# Designing a nanobody against an anti-sigma factor antagonist

Target, an anti-sigma factor antagonist from Chlorobiaceae: MIISENTFNNITVIALQGTLDARNAPQLKQFNSAGAAANSIVINLSEVDFLDSSGLGAIVSITRLKRSQGGDVILACMNDKVRNVFEITHVYKLFDIYDDVEAATLNAEKKQTSL

Starting nanobody (both chains are numbered sequentially): QVQLVESGGGLVQAGGSLRLSCAASGNISNIVGVGWYRQTPGSQRELVATIEARGRFDAGNTNYVDSVKGRFTISGDNAKNTVYLQMSSLKPEDTAVYYCNLDKKTEYGYIYYAYWGQGTQVTVSS

Predicted complex (target, then binder):
């Protein structure tokens, strides 16, 4: 799994590419460089081919950490396979989820200004 | 589908005023947010003003970027399915393409769908 980081309007966007499963879920959980401040972040899922319960747990774990710091995690651009995992598990209820990365970053920006 | 059509842009002298309009059509139920964003060449789009809509263009809290507070006012008109940006005391740094944005959910969905207009140019001369 490839993890890359970009900045959009002072919002950190973490792009994931490949498979997010038990083998690489720890890689995502250990990835915390740009999110140290009490900032909301966007996770771009557009290049995620496969996600299982371990991968989902990693996303939830990062989100709990971010929320404990006064931030949040917004998700963007799920394909149908990834969406199905969120639906079956009902985890979609925990997140704001967008079909567009730019819109997700703008939503994250609003949350930062309300702190 | 949702279609957004901006109007009201143009050339204006510094200190002048413009009113931008964004008319929404199509499937515009379950609106969660509407707003105005702007972009200059070589930059990313930035927030100007937003309304936290609750299915209505005029229902929610407004938010502004600091550089336009006191000068710009966002408002909505539910009868016309239109959002406005009243711009006053315009400065050359306000020169940009202004985009209307609308975010909505489907009635039974949880995904926010973002829609954008094609943009209207605002040019403020000194």
């Amino acid at each position: 799994m490839i993890i890359s980081e970009n900045t959009f309007n002072n919002i950190t966007v973490i792009a994931l590419q490949g498979t997010l499963d038990a083998r690489n879920a720890p890689q995502l959980k250990q990835f915390n460089s740009a999110g140290a401040a009490a900032n909301s972040i966007v996770i771009n899922l557009s290049e995620v081919d496969f996600l299982d319960s371990s991968g989902l747990g990693a996303i939830v774990s990062i989100t709990r950490l971010k929320r404990s710091q006064g931030g949040d995690v917004i998700l963007a651009c799920m394909n149908d396979k990834v969406r199905n995992v969120f639906e079956i598990t009902h985890v979609y209820k925990l997140f704001d989820i967008y079909d567009d990365v730019e819109a997700a970053t703008l939503n994250a920006e609003k949350k930062q200004t309300s702190l | 589908q949702v279609q957004l059509v901006e109007s009201g842009g143009g050339l204006v002298q510094a200190g002048g005023s413009l009113r931008l309009s964004c008319a929404a059509s199509g499937n515009i139920s379950n609106i969660v947010g509407v707003g105005w964003y702007r972009q200059t060449p070589g930059s990313q789009r930035e927030l100007v003003a937003t309304i936290e809509a609750r299915g209505r263009f005029d229902a929610g809290n407004t938010n502004y970027v600091d550089s336009v507070k006191g000068r710009f006012t966002i408002s909505g008109d539910n009868a016309k399915n239109t959002v406005y940006l009243q711009m006053s005391s315009l400065k050359p740094e306000d020169t940009a393409v202004y985009y209307c944005n609308l975010d909505k959910k489907t009635e039974y969905g949880y995904i926010y769908y973002a829609y954008w207009g094609q943009g209207t140019q605002v040019t403020v001369s000194s």

All structures and binding effects described here are predicted by computation, and none has been measured.

## 1. Y112R

In the starting design, our first reference, CDR3 residue Tyr112 hydrogen-bonds to target Asp96, rests against Tyr98 and pairs its backbone with Ile97 and Asp99. What happens if it becomes arginine?

Prediction: The mutation is predicted to strengthen binding, and this mutant becomes the reference. Arg112 forms a salt bridge with Asp96, and binder Asp103 gains a hydrogen bond to target Tyr98. Charge pairing probably outweighs the losses: backbone bonds to Asp99 and binder Arg45's salt bridge with target Glu102.

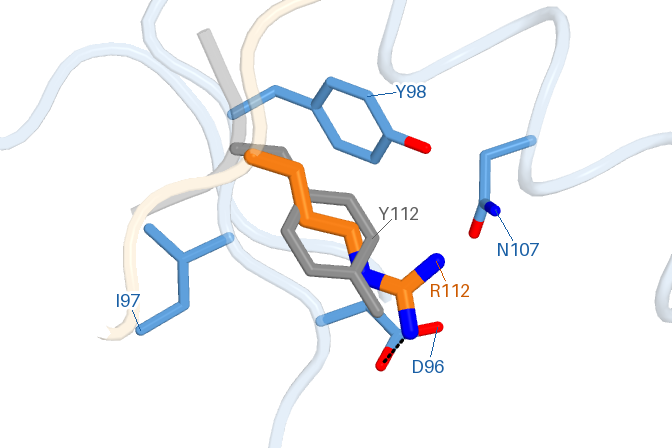
Y112R beside Asp96, Ile97 and Tyr98, with the old side chain gray, the new one orange and target residues blue. The close-ups each come from a single predicted structure, whose polar contacts are dashed; the discussion ignores those that don't recur across predictions.

## 2. Y113H

Next along CDR3, Tyr113 lies against target Asp99. Can the smaller histidine ring take its place?

Prediction: The change is strongly disfavored by the calculation, so the reference stands. No reliable binding arrangement emerges, leaving no contacts to explain why.

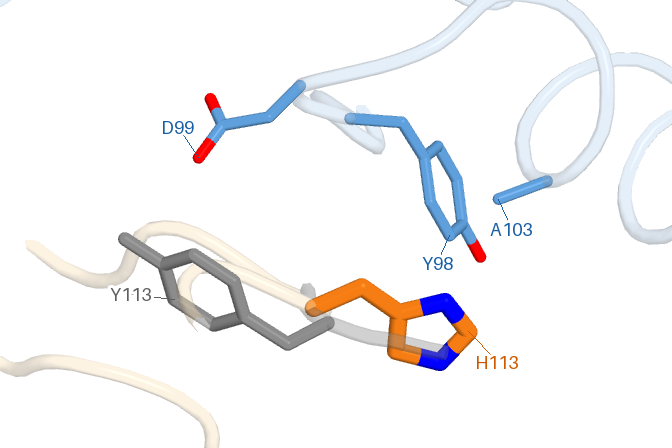
Y113H with target Tyr98, Asp99 and Ala103.

## 3. V34M

Val34, in CDR1, has no lasting contact with the target. Does a longer methionine matter here?

Prediction: Methionine is predicted to weaken binding and is dropped. It makes no steady contact either, and binder Arg112 even gains a hydrogen bond to target Tyr98, so the contacts do not explain the result.

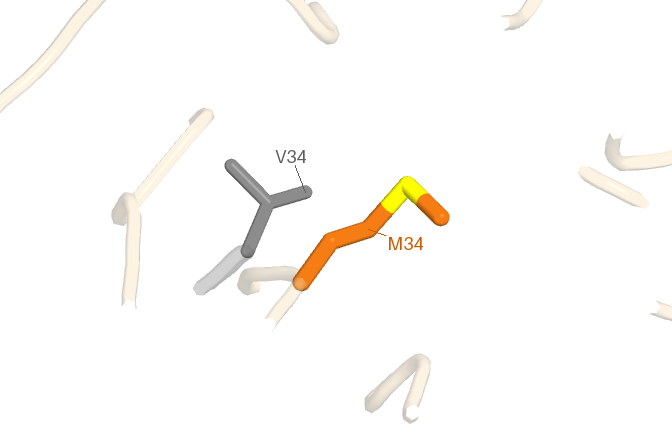
V34M, with no target residue close enough to draw.

## 4. Y110R/I111L

In CDR3, Tyr110 hydrogen-bonds to target Glu87 and nestles against Tyr92 and Ile97, while Ile111 started out touching Ile97 and Tyr98. How do arginine and leucine fare together?

Prediction: The pair is predicted to be severely damaging, and the reference is unchanged. The mutant cannot be placed on the target with confidence. Losing the aromatic ring may matter, but the two mutations cannot be judged separately.

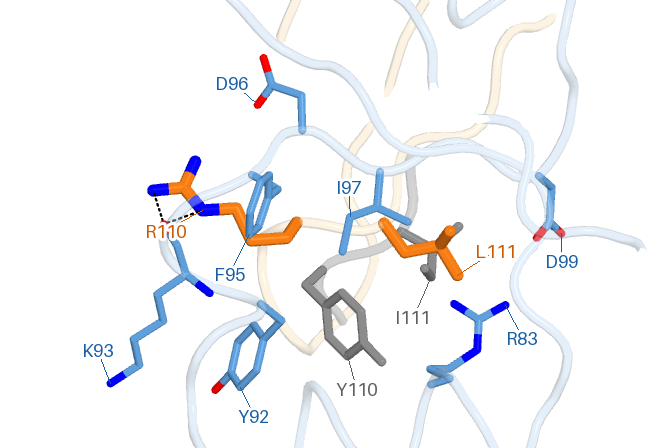
Y110R/I111L near target Arg83, Tyr92, Asp96 and Ile97.

## 5. Y113N

Binder Tyr113 still leans on target Asp99. What would a small, polar asparagine do?

Prediction: It is predicted to impair binding greatly and is discarded. Asparagine could in principle donate a hydrogen bond to aspartate, but no dependable model of the complex emerges.

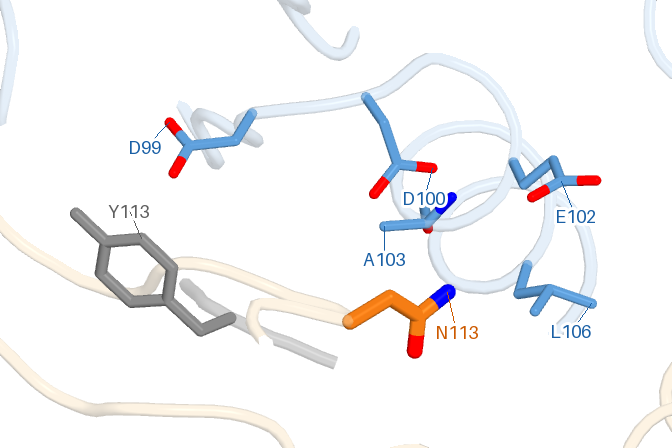
Y113N with target Asp99, Asp100 and Glu102.

## 6. Y110Q

Binder Tyr110 both bonds to target Glu87 and covers Tyr92 and Ile97. Is glutamine, a hydrogen-bond donor without a ring, enough?

Prediction: Glutamine is predicted to destabilize the complex sharply, so tyrosine stays. The binder's placement becomes uncertain, suggesting that this site needs broad packing as well as a polar tip.

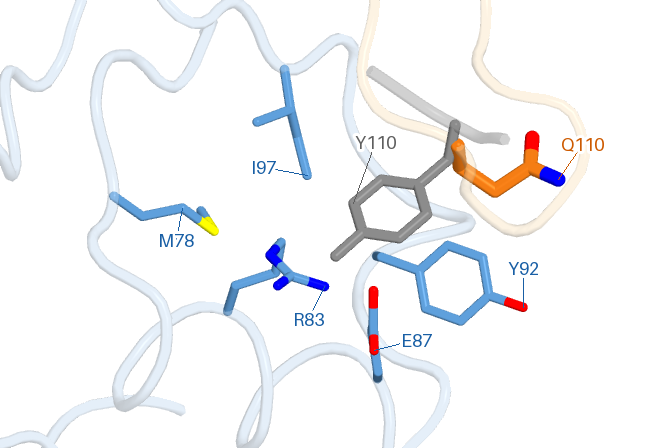
Y110Q among target Glu87, Tyr92 and Ile97.

## 7. D103V

Asp103, in CDR3, touches target Tyr98 and hydrogen-bonds to it. What follows from exchanging it for nonpolar valine?

Prediction: The exchange is predicted to be advantageous and gives a new reference. Val103 keeps the packing without the hydrogen bond. Binder Arg112 now bonds to Tyr98 and the Asp99 backbone, and Arg45 regains Glu102, although binder Leu47 and Thr50 leave target Lys110. A nonpolar group plausibly suits the Tyr98 ring, and removing a negative charge may help near this acidic stretch.

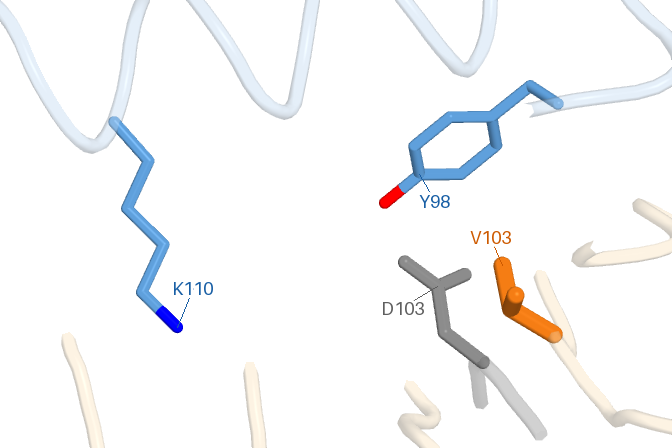
D103V with target Tyr98 and Lys110.

## 8. Y110I

Binder Tyr110 now touches target Arg83 as well as Tyr92 and Ile97, and still bonds to Glu87. Can hydrophobic isoleucine do the job?

Prediction: This mutant is predicted to weaken binding and is set aside. Ile110 touches Arg83, Glu87 and Tyr92 but loses Ile97 and the hydrogen bond. Tyrosine seems to combine reach and polarity in a way that neither isoleucine nor glutamine does.

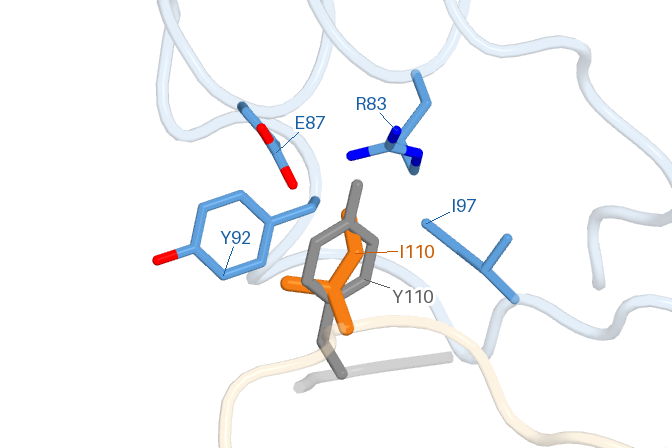
Y110I with target Arg83, Glu87, Tyr92 and Ile97.

## 9. I111F/Y113N

In the reference, binder Ile111 contacts target Ile97, and Tyr113 contacts Asp99. What if the first grows to phenylalanine while the second shrinks to asparagine?

Prediction: The calculation disfavors the combination, and neither mutation is kept. Asn113 stays against Asp99. Phe111 spreads across Arg83, Glu87, Tyr92 and Ile97, while binder Tyr110 loses Arg83 and Ile97. The rings may compete for one patch, though either mutation could be responsible.

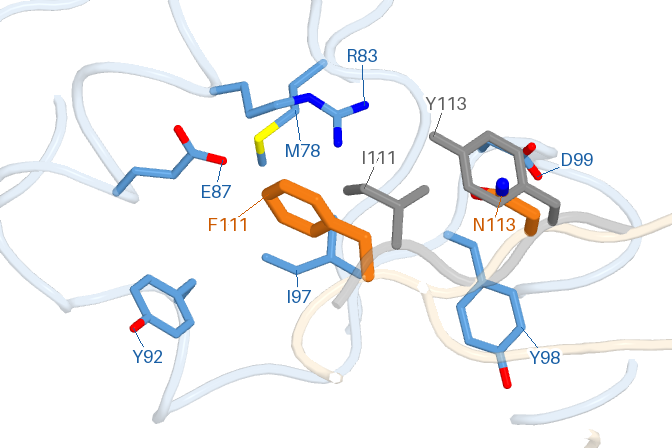
I111F/Y113N with target Arg83, Glu87, Tyr92, Ile97 and Asp99.

## 10. Y113H

Binder Tyr113 still sits against target Asp99, but the reference now carries Val103. How does histidine fare in this setting?

Prediction: This time it is predicted to improve binding, and the mutant becomes the reference. His113 adds a hydrogen bond to Asp99, a likely source of the gain. Binder Leu47 recovers target Lys110, and Tyr108 replaces Tyr110 against Arg83, while Ala114 loses its contacts with Asp99 and Asp100. Only D103V separates this mutant from mutant 2, so histidine's value evidently depends on its surroundings.

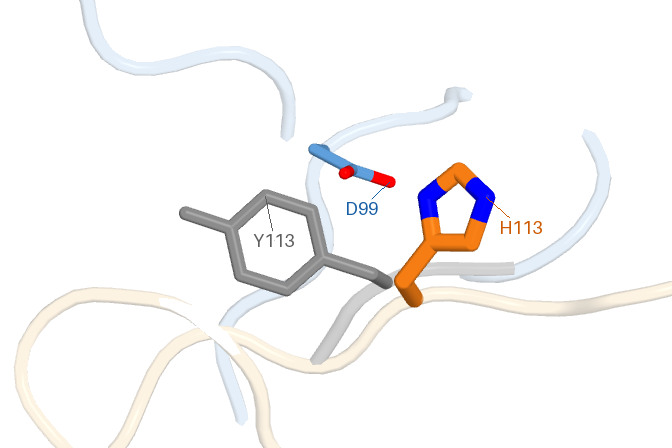
Y113H beside target Asp99.

## 11. Y108F

CDR3 residue Tyr108 lies against target Arg83 and hydrogen-bonds to it. Does removing its hydroxyl make a difference?

Prediction: Phenylalanine is predicted to be tolerated, with essentially no change, so the reference keeps tyrosine. Phe108 retains the packing without the hydrogen bond, suggesting that the ring matters more than the hydroxyl.

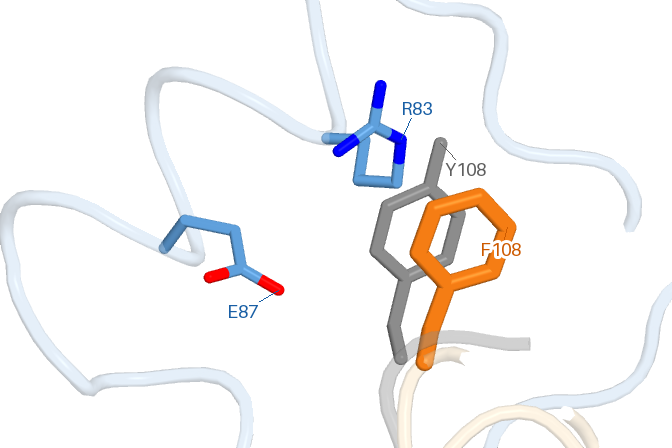
Y108F with target Arg83 and Glu87.

## 12. H113F

Binder His113 touches and hydrogen-bonds to target Asp99. Would a nonpolar ring serve?

Prediction: Phenylalanine is predicted to be highly damaging, and histidine remains. Phe113 touches Asp99 but cannot hydrogen-bond to it, and the surrounding contacts shift back to those seen with tyrosine. Since tyrosine fared better with similar contacts, a wholly nonpolar ring may be especially unsuited to this carboxylate.

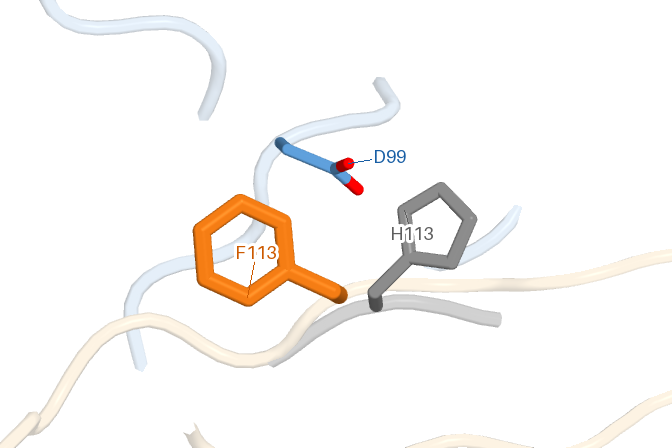
H113F beside target Asp99.

## 13. E107S/A114L

In CDR3, Glu107 has no steady target contact, and Ala114 only grazes target Ala103. What do serine and leucine bring?

Prediction: Together they are predicted to stabilize the complex, and both enter the reference. Leu114 settles against Ala103, while Ser107 makes no lasting contact. Binder Gln44 loses target Phe8, and Arg45 loses its backbone bond to Asn9. Added hydrophobic packing or reduced negative charge could explain the gain, but neither mutation is tested alone.

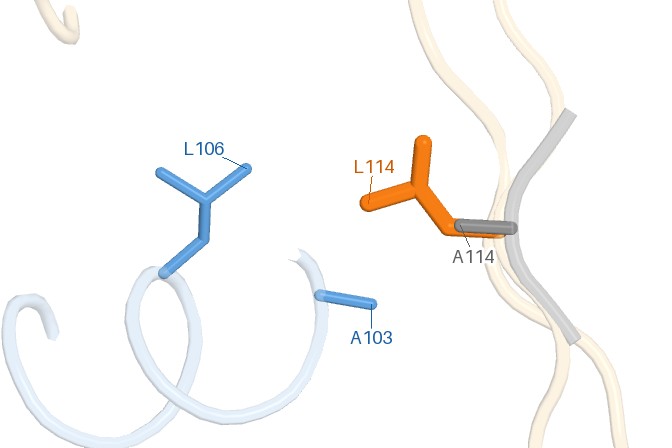
E107S/A114L with target Ala103 and Leu106.

## 14. R112F

Binder Arg112 forms a salt bridge with target Asp96, hydrogen-bonds to Tyr98 and pairs its backbone with Ile97 and Asp99. What does a return to an aromatic residue do?

Prediction: A large weakening of binding is predicted, so arginine stays. No trustworthy arrangement is found. Unlike arginine and tyrosine, phenylalanine offers Asp96 no polar partner, which may be the cause.

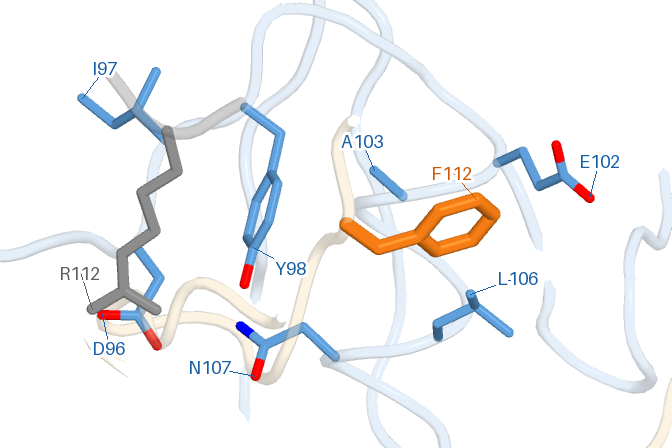
R112F laid onto the reference's pose, near target Asp96, Ile97 and Tyr98.

## 15. V103T

Binder Val103 rests against target Tyr98. How does threonine, similar in shape but bearing a hydroxyl, compare?

Prediction: Threonine is predicted to impair binding, and valine is retained. Thr103 still touches Tyr98, so contacts alone do not account for the difference. Valine's advantage over both threonine and aspartate suggests a preference for nonpolar surface.

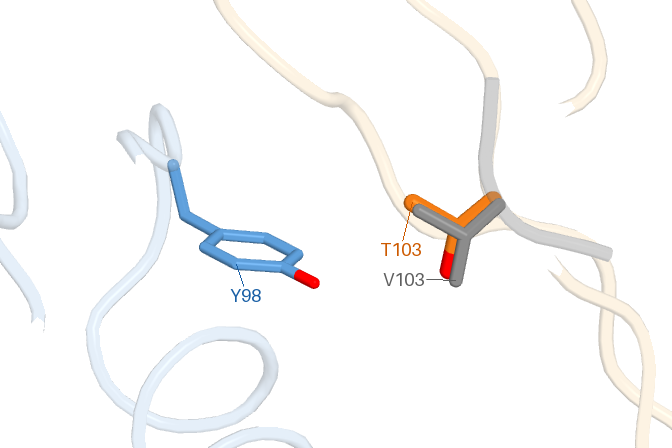
V103T beside target Tyr98.

## The resulting design

The best design is mutant 13, which carries D103V/E107S/Y112R/Y113H/A114L. It is predicted to bind far better than the starting nanobody, with a confidently modelled interface.

Final sequence: QVQLVESGGGLVQAGGSLRLSCAASGNISNIVGVGWYRQTPGSQRELVATIEARGRFDAGNTNYVDSVKGRFTISGDNAKNTVYLQMSSLKPEDTAVYYCNLVKKTSYGYIRHLYWGQGTQVTVSS

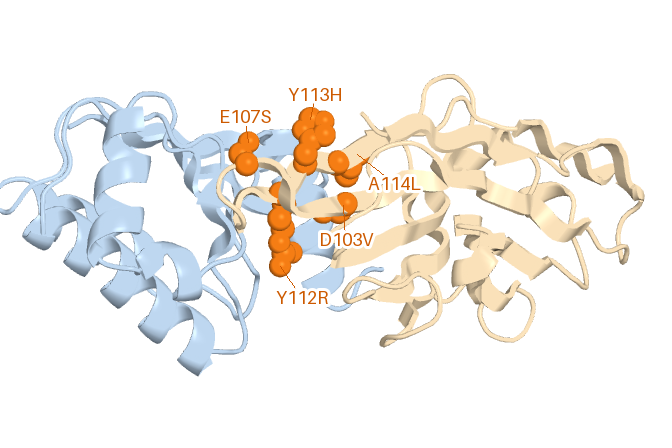
The final complex, with the target pale blue, the binder pale orange and the mutated side chains as orange spheres.

## What this target wants

The predictions favor a CDR3 that pairs its backbone with the target loop from Asp96 to Asp99 and offers its acidic residues polar partners. Arginine at binder position 112 meets Asp96, and histidine at 113 meets Asp99, though histidine is favored only once Val103 is present.

They also favor tyrosine at binder position 110, bridging target Glu87, Tyr92 and Ile97, and valine at 103 against Tyr98. Either tyrosine or phenylalanine at 108 suits target Arg83. Leucine at 114, favored together with Ser107, covers target Ala103. Binder Tyr37 and Trp116 against target Leu106, and Leu47 and Thr50 against target Lys110, extend the modelled interface.

In the binder, the calculations argue against replacing Tyr110 with glutamine or isoleucine, placing phenylalanine at 112 or 113, putting a polar residue at 103 or introducing methionine at 34. Asparagine at 113 and both replacements of Ile111 also appear only in disfavored mutants.